# Shaping an antibody Fv against a FeoA family protein

A glutamate stands out on the helix at this binding site, offering a negative charge about a turn beyond a pair of arginines. It belongs to our target, a FeoA family protein from Alphaproteobacteria. The site also takes in a loop leading into the helix and a neighbouring strand hairpin. All structures and outcomes here come from computation, with no experiment behind any statement about binding.

Target sequence: MTARICLGDTPCGFCGTIAAITVDGAHNGIPPAEIERRLLELGFVEGARVEVLHEGPVGKDPIAVRVDNATIALRRREAMSILVV

Starting Fv: VH: QVQLVQSGAEVKKPGASVKVSCKASGYYFDYYAISWVRQAPGQGIEWMGWINPEDGDTNYAQKVQGRVTMTTDRSTSTAYMDLRSLRSDDTAVYYCARSTIAEVAVGPRILITDVWGQGTTVTVSS VL: DVVMTQSPLSLPVTLGQPASISCRSSQSLDKGGGNLVLNWFQQRPGQSPRRLIYKISKRSSGVPDRFSGSGSGTDFTLKISRVEAEDVGFYYCMQTLQSPHTFGGGTKVEIK

The two are predicted to dock like this:
Amino acid sequence: MTARICLGDTPCGFCGTIAAITVDGAHNGIPPAEIERRLLELGFVEGARVEVLHEGPVGKDPIAVRVDNATIALRRREAMSILVV
Amino acid sequence: QVQLVQSGAEVKKPGASVKVSCKASGYYFDYYAISWVRQAPGQGIEWMGWINPEDGDTNYAQKVQGRVTMTTDRSTSTAYMDLRSLRSDDTAVYYCARSTIAEVAVGPRILITDVWGQGTTVTVSS
Amino acid sequence: DVVMTQSPLSLPVTLGQPASISCRSSQSLDKGGGNLVLNWFQQRPGQSPRRLIYKISKRSSGVPDRFSGSGSGTDFTLKISRVEAEDVGFYYCMQTLQSPHTFGGGTKVEIK
Repeated sequence: MTARICLGDTPCGFCGTIAAITVDGAHNGIPPAEIERRLLELGFVEGARVEVLHEGPVGKDPIAVRVDNATIALRRREAMSILVV
Repeated sequence: QVQLVQSGAEVKKPGASVKVSCKASGYYFDYYAISWVRQAPGQGIEWMGWINPEDGDTNYAQKVQGRVTMTTDRSTSTAYMDLRSLRSDDTAVYYCARSTIAEVAVGPRILITDVWGQGTTVTVSS
Repeated sequence: DVVMTQSPLSLPVTLGQPASISCRSSQSLDKGGGNLVLNWFQQRPGQSPRRLIYKISKRSSGVPDRFSGSGSGTDFTLKISRVEAEDVGFYYCMQTLQSPHTFGGGTKVEIK
């Protein structure tokens, strides 16, 4: 019983697995295909392990996320497109 | 279809300036950096710098620091590289390239370059 | 500066035979950027470069599976399992771990 949640809603210390990249059409003028391409190139693919290592002081943003042997800084709004279990 | 189309060839005298344009199409211009590199005749590829259209941030190679200005016009999806005080060893083909910006938690931004423009030949001769 | 040293500089190859190109960095690339920092580009005669491999080993869209990349630390390799006539040209590795971004000196692949 593992609910899918958005990585952008996870707390510091979260560890999980990417279940899907889900980009809807309401992304401030940025086409979904562009967002998906960027996330895939950074290593955010289905089945990848992710860990939220740190969060920023203002609004708990950005988050530092370990994925594919790199530690990427993401804004939580960017991470909303990443579903995890 | 992602495309970067650069301005035409230029012939300049030493001491002049050149401004190369790079018109982007087929993607959301602000979401990617534009990198600039050059390739002197018969030589390898030398990185010159990059600009992020979203926030105007730039990073210039030390070799051209002080002589180069990179800018963008977000309304026309066009990047510009202005190189001043030209010397004969600035003769090269200049390329713009689209780069995905990876923000890393520790260290400088990482760029992943994928699409290149067709190149602009700049010849600096007396 | 991170110096990228490619070998060989010239690589004459018989059609259908394998080719291997080495790229060595003056510093380890195993830092916070992980595999993101090492890429390979192909420049065919008279053309602009195109990306072949990114993230050390990931083929770009449209790149044939005869191209593969591998390596870690300071040692990286691009392989072509069976060279075809269209593979003639220059091949460059590039690091983006730190500024200035640097390319290897290039390897010219040609058919003998």

Numbering runs sequentially along each chain, without an antibody numbering scheme. Binder residues are marked VH or VL, and unmarked residues are the target's.

In the starting model, that glutamate, E41, forms a salt bridge with VL R51 and lies against VL Y54. The CDR-H1 tyrosines VH Y28, VH Y31 and VH Y32 cover the loop and helix between G29 and R38. CDR-H3 hydrogen-bonds to the strand backbone at T71 and A73, while VL K55 pairs with D68.

1. What does VH A105->P do in CDR-H3? It is expected to help greatly, and the variant becomes the running best. Alanine rests on T71 and shares a backbone hydrogen bond with it. Proline, lacking an amide hydrogen, gives up that bond but packs against both A64 and T71. CDR-L1 also engages, with new backbone bonds from VL G33 to T71 and from VL N35 to N69. The rigid ring may settle CDR-H3 in a shape that lets VL reach the hairpin.

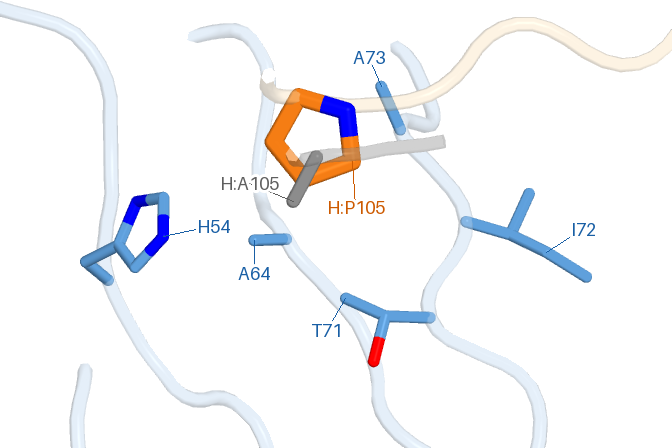
VH A105->P beside A64, T71 and A73, with the old side chain in gray, the new one in orange and target residues in blue. Here and below, any dashes link polar atoms that lie close in one sampled model; only those that persist from model to model count as bonds in the text.

2. How does VH P105->V fare at the same position? This is expected to hurt badly, so proline stays. Valine regains the backbone bond to T71 and extends the packing to A73. However, VL G33 and VL N35 lose their bonds to the hairpin, and VL R51 ends up near the similarly positive R37. With either alanine or valine, a direct bond to T71 seems a poor substitute for the CDR-L1 contacts that accompany proline.

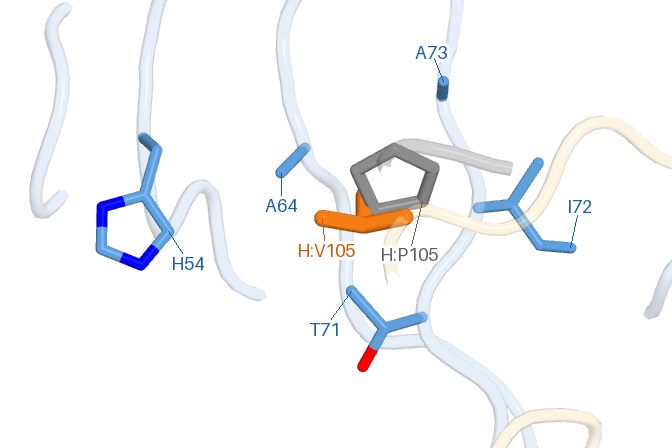
VH P105->V among target residues A64, T71 and A73.

3. What about VH Y27->R/Y28->Q in CDR-H1? The pair is expected to hurt and is dropped. VH Y27 only grazes E34, and arginine finds no lasting partner. VH Y28 spreads across G29, I30, P31 and E34, whereas glutamine keeps only the E34 packing, without the backbone hydrogen bond to that residue. The VL G33 bond to T71 also goes. Losing the broad aromatic surface is a plausible cause, though the mutations are not tested separately.

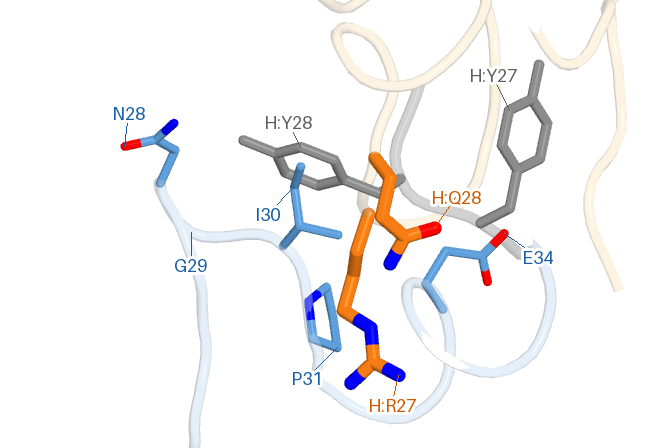
VH Y27->R/Y28->Q next to G29, I30, P31 and E34.

4. How does CDR-L1 respond to VL G33->S/L36->Y? The change is expected to hurt severely. In the running best, VL G33 bonds to the T71 backbone and VL L36 nestles against A70 and I72. The variant cannot be placed reliably on the target, so its contacts are unknown. Serine may restrict the loop, or tyrosine may be too large for leucine's place.

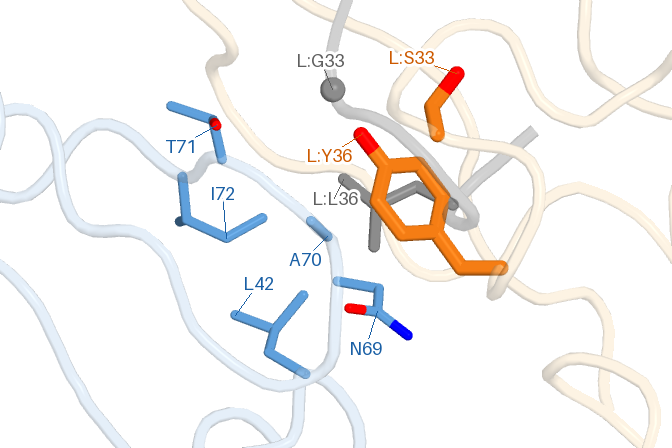
VL G33->S/L36->Y near A70, T71 and I72.

5. What happens with a longer side chain, VH A102->M? It is expected to hurt, and alanine is kept. Methionine turns faint contact with R38 and L42 into real packing on L42, and VH Y31 gains a backbone hydrogen bond to R38. Yet VH T100 loses its bond to E41, as does VL G33 to T71. Making room for methionine may shift the neighbouring polar contacts out of line.

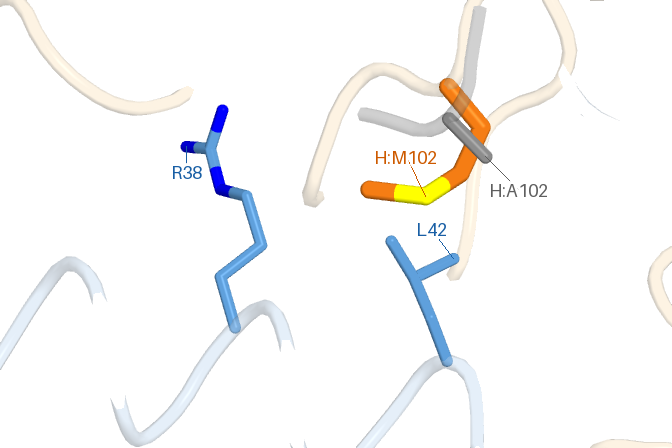
VH A102->M with target residues R38 and L42.

6. Where does VH Y31->F/E103->W lead? This variant is expected to hurt a great deal, and no dependable bound structure emerges. Beforehand, VH Y31 lies against I30, E34, I35 and R38, and VH E103 pairs its backbone with that of A73. Phenylalanine removes just a hydroxyl, while tryptophan replaces a charge with a bulky ring beside the strand. Either could be responsible.

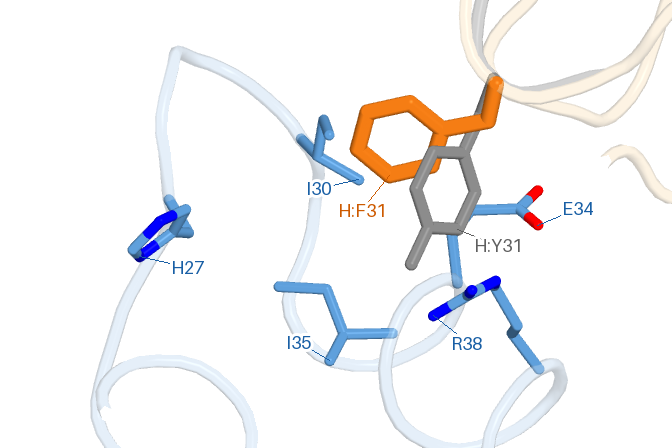
VH Y31->F near I30, E34, I35 and R38, with the variant overlaid on the earlier design's pose.

7. What comes of VH Y32->K/VL G33->Y? Together they are expected to hurt heavily. VH Y32 packs against and hydrogen-bonds to E34 and R37, while VL G33 holds the T71 backbone. The new arrangement is too uncertain to read. Lysine might suit E34 but repel R37, and a tyrosine may not fit where glycine approaches the strand.

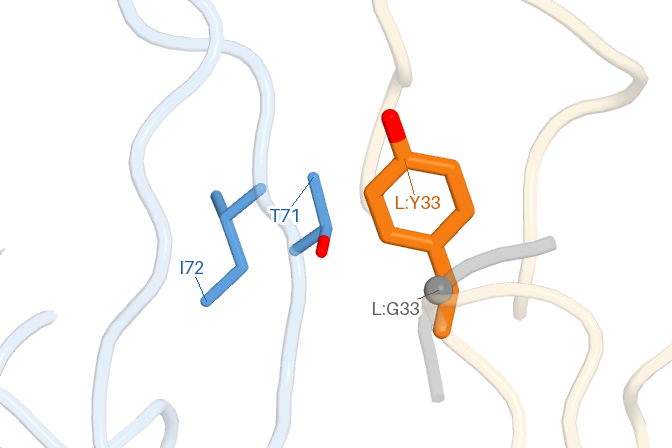
VL G33->Y beside T71 and I72, superimposed on the earlier pose.

8. Does VH Y28->I/I101->Y change the picture? It is expected to hurt by a wide margin, leaving the binding geometry unresolved. Isoleucine removes the flat ring that covers the G29 to P31 loop. Tyrosine adds bulk at VH I101, whose backbone bonds to R38. Lost loop coverage and crowding at the helix are both reasonable guesses.

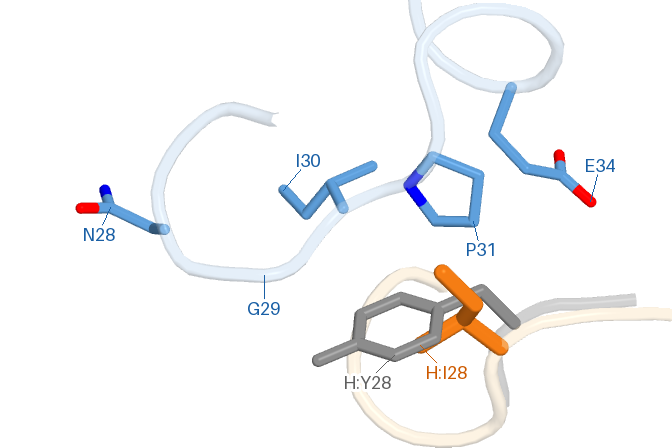
VH Y28->I against G29, I30, P31 and E34, placed in the earlier pose.

9. How about VH Y32->P/VL G34->R? These mutations are expected to hurt sharply, and the model settles on no trustworthy placement. Proline cannot reproduce the tyrosine's hydrogen bonds to E34 and R37, and it may bend CDR-H1. VL G34 only brushes N69 and A70, but a large arginine there could still disturb the shape of CDR-L1.

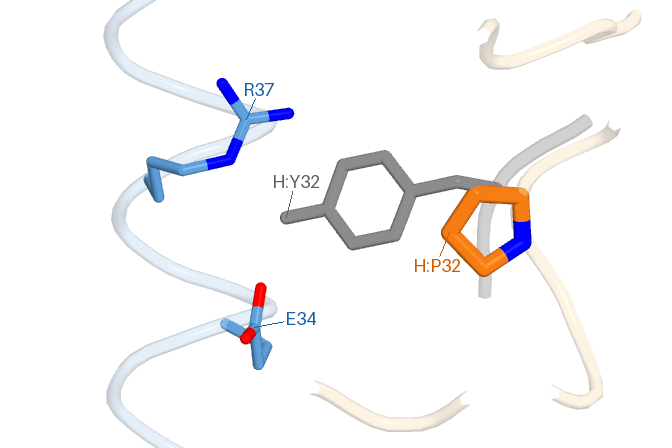
VH Y32->P with E34 and R37, mapped onto the earlier pose.

10. What is the effect of VH Y28->R/Y32->I? The combination is expected to hurt greatly. It removes the ring lying over the target loop along with the ring that bridges E34 and R37. No replacement contacts can be assigned with confidence. Isoleucine has no hydrogen-bonding side chain, and flexible arginine is probably a poor match for I30 and P31.

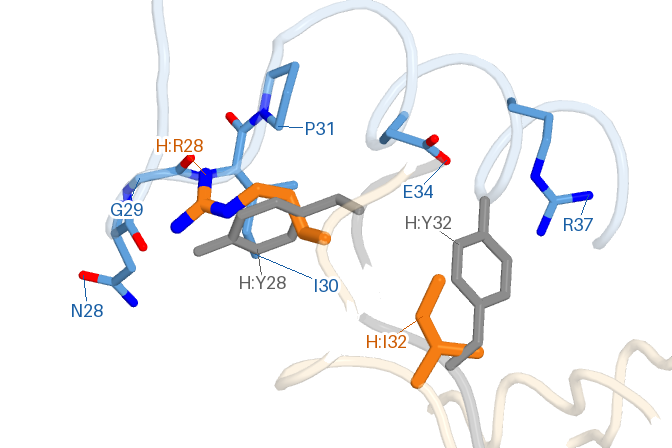
VH Y28->R/Y32->I near I30, P31, E34 and R37, overlaid on the earlier pose.

11. How does VH Y28->V/I112->T compare with the running best? It is expected to hurt badly, with no clear docking arrangement. Valine is likely too short to span the surface that VH Y28 covers. VH I112 makes only glancing contact with E41 and L42, although a smaller, polar threonine might alter how CDR-H3 is supported.

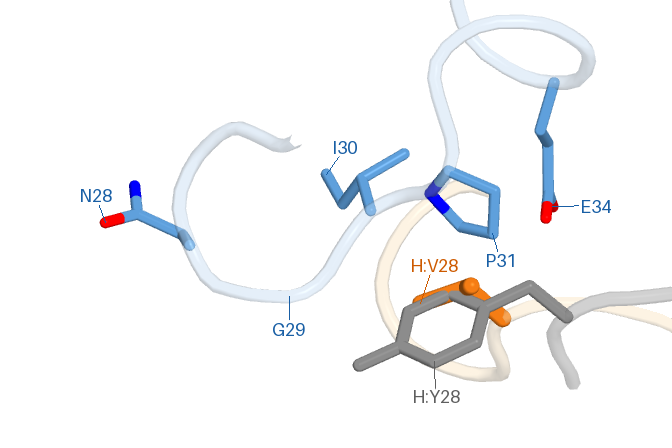
VH Y28->V alongside G29, I30, P31 and E34.

12. What do the conservative swaps VH Y28->F/E103->D bring? They are expected to hurt severely, and the predicted complex becomes unreliable. The earlier contacts do not explain this well. Phenylalanine keeps the ring that meets the target loop, and aspartate keeps both the charge and the backbone groups available to A73. The tyrosine hydroxyl or the glutamate's length may matter in a less direct way.

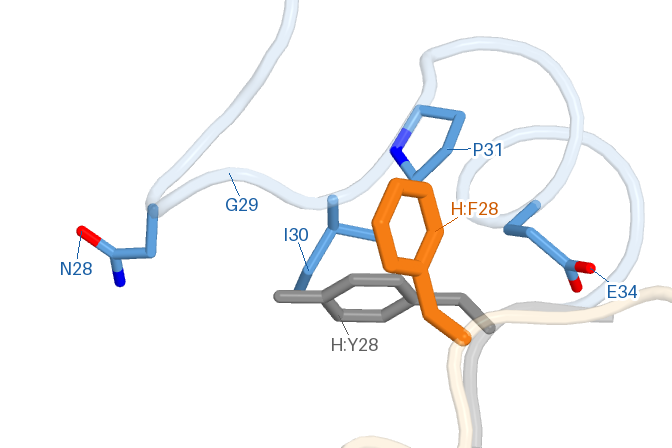
VH Y28->F by G29, I30, P31 and E34, superimposed on the earlier pose.

13. What follows from VH Y31->G/VL L36->W? This pairing is expected to hurt a great deal, and where the variant would sit is unclear. Glycine strips away the side chain that meets I30, E34, I35 and R38. Tryptophan, like the tyrosine tried earlier at VL L36, may overfill the space beside A70 and I72, though neither aromatic is tested alone.

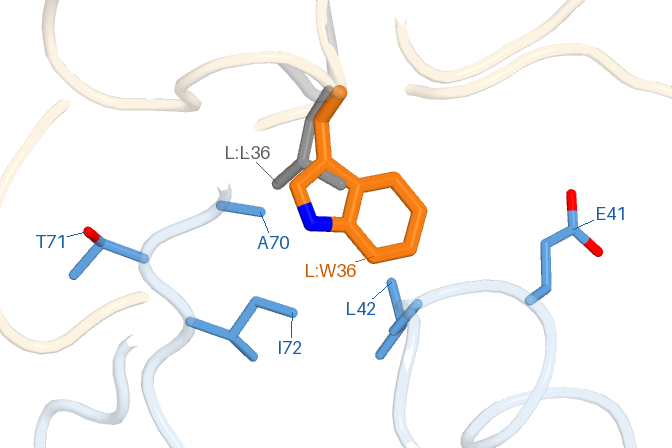
VL L36->W near L42, A70 and I72, set into the earlier pose.

14. How does the interface take VH Y32->H/VL K55->D? The variant is expected to hurt heavily and yields no credible bound model. VL K55 forms a salt bridge with D68, rests against L42 and hydrogen-bonds to the L42 backbone. Aspartate would probably face D68 with a like charge. Histidine, shorter than tyrosine, may also fail to reach E34 and R37.

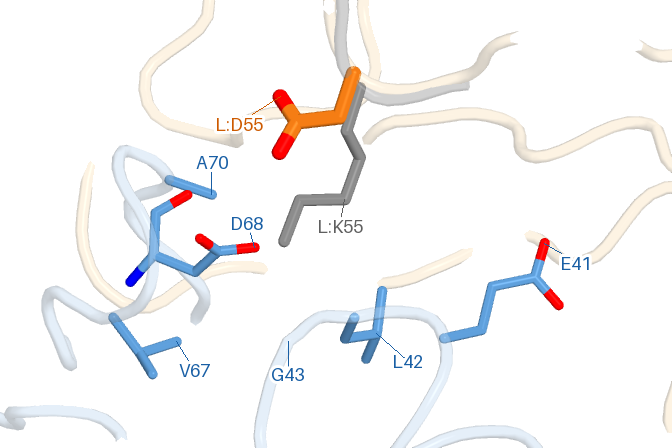
VL K55->D with L42, G43 and D68, overlaid on the earlier pose.

15. What results from VL G33->S/K58->N? It is expected to hurt, so the running best still carries only VH A105->P. Serine loses the T71 backbone bond and merely skims N69 and A70, while neutral asparagine gives up the lysine's salt bridge with D68. The bonds from VL N35 to N69 and from VL K55 to L42 also disappear. This suggests a general loosening of VL, which either mutation could start.

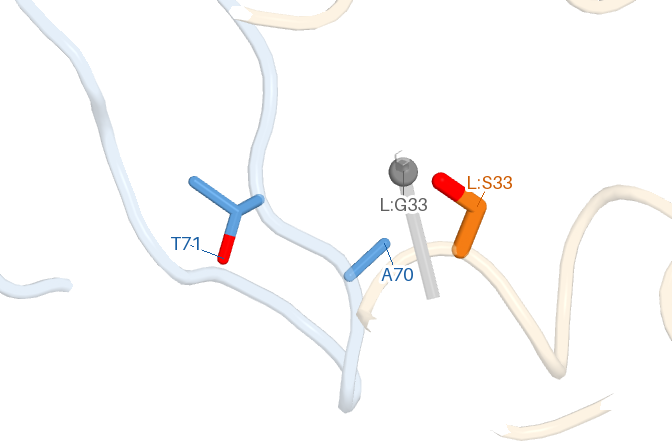
VL G33->S beside target residues A70 and T71.

16. What does VH Y27->F/I112->L do? It is expected to help, and both mutations join the running best. Phenylalanine grazes E34 just as tyrosine does. Leucine packs against E41, where isoleucine only brushes E41 and L42. Moving the side chain's branch point outward may improve the fit to the helix, but the benefit cannot be assigned to either mutation alone.

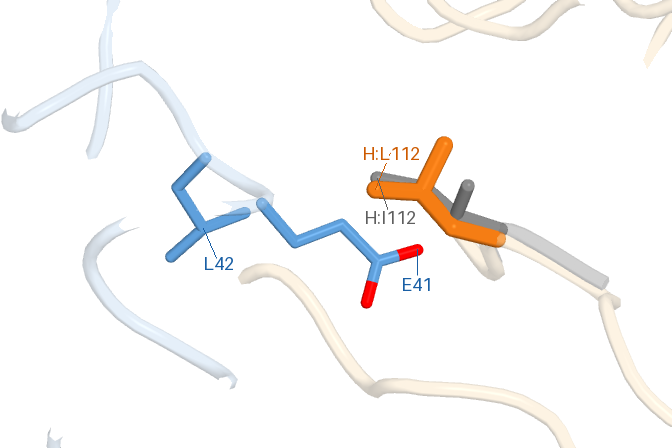
VH I112->L next to target residues E41 and L42.

The best design overall carries VH Y27->F/A105->P/I112->L. It is predicted to be far better than the starting Fv, and its interface is modelled with confidence.

Final Fv: VH: QVQLVQSGAEVKKPGASVKVSCKASGFYFDYYAISWVRQAPGQGIEWMGWINPEDGDTNYAQKVQGRVTMTTDRSTSTAYMDLRSLRSDDTAVYYCARSTIAEVPVGPRILLTDVWGQGTTVTVSS VL: DVVMTQSPLSLPVTLGQPASISCRSSQSLDKGGGNLVLNWFQQRPGQSPRRLIYKISKRSSGVPDRFSGSGSGTDFTLKISRVEAEDVGFYYCMQTLQSPHTFGGGTKVEIK

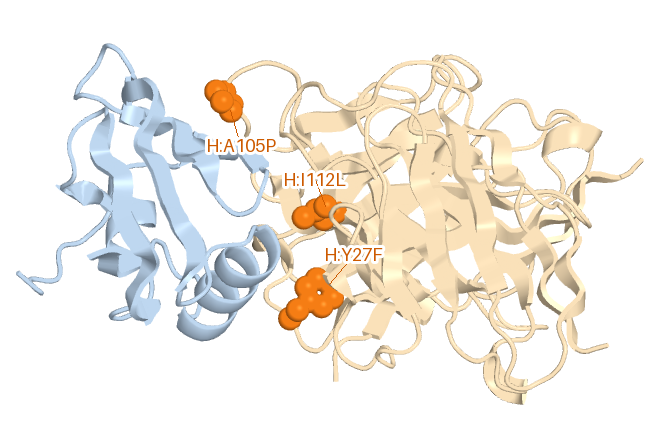
The final complex, with the target in pale blue, the binder in pale orange and side chains that differ from the start as orange spheres.

So what does this target want from a binder? Along the helix and the loop before it, the predictions favor tyrosines: VH Y28 and VH Y31 for broad packing, and VH Y32 for hydrogen bonds to E34 and R37. Every variant replacing one of them fares worse, although each also carries another mutation. Further along the helix, the favored design has a small hydroxyl side chain, VH T100, bonding to R37 and E41. VH L112 and VL Y54 pack against E41, and VL R51 supplies the opposite charge.

At the hairpin, the predictions favor a close backbone fit. VH E103 pairs with A73, and proline at VH 105, the only mutation expected to help in a test on its own, accompanies backbone bonds from VL G33 and VL N35. An aliphatic VL L36 covers A70 and I72, while the positive VL K55 and VL K58 meet D68.

The models argue against trimming those tyrosines, enlarging the CDR-L1 glycines or VL L36, and removing positive charge near D68. They also disfavor extra local packing, as with valine at VH 105 or methionine at VH 102, when it comes at the cost of hydrogen bonds elsewhere in the interface.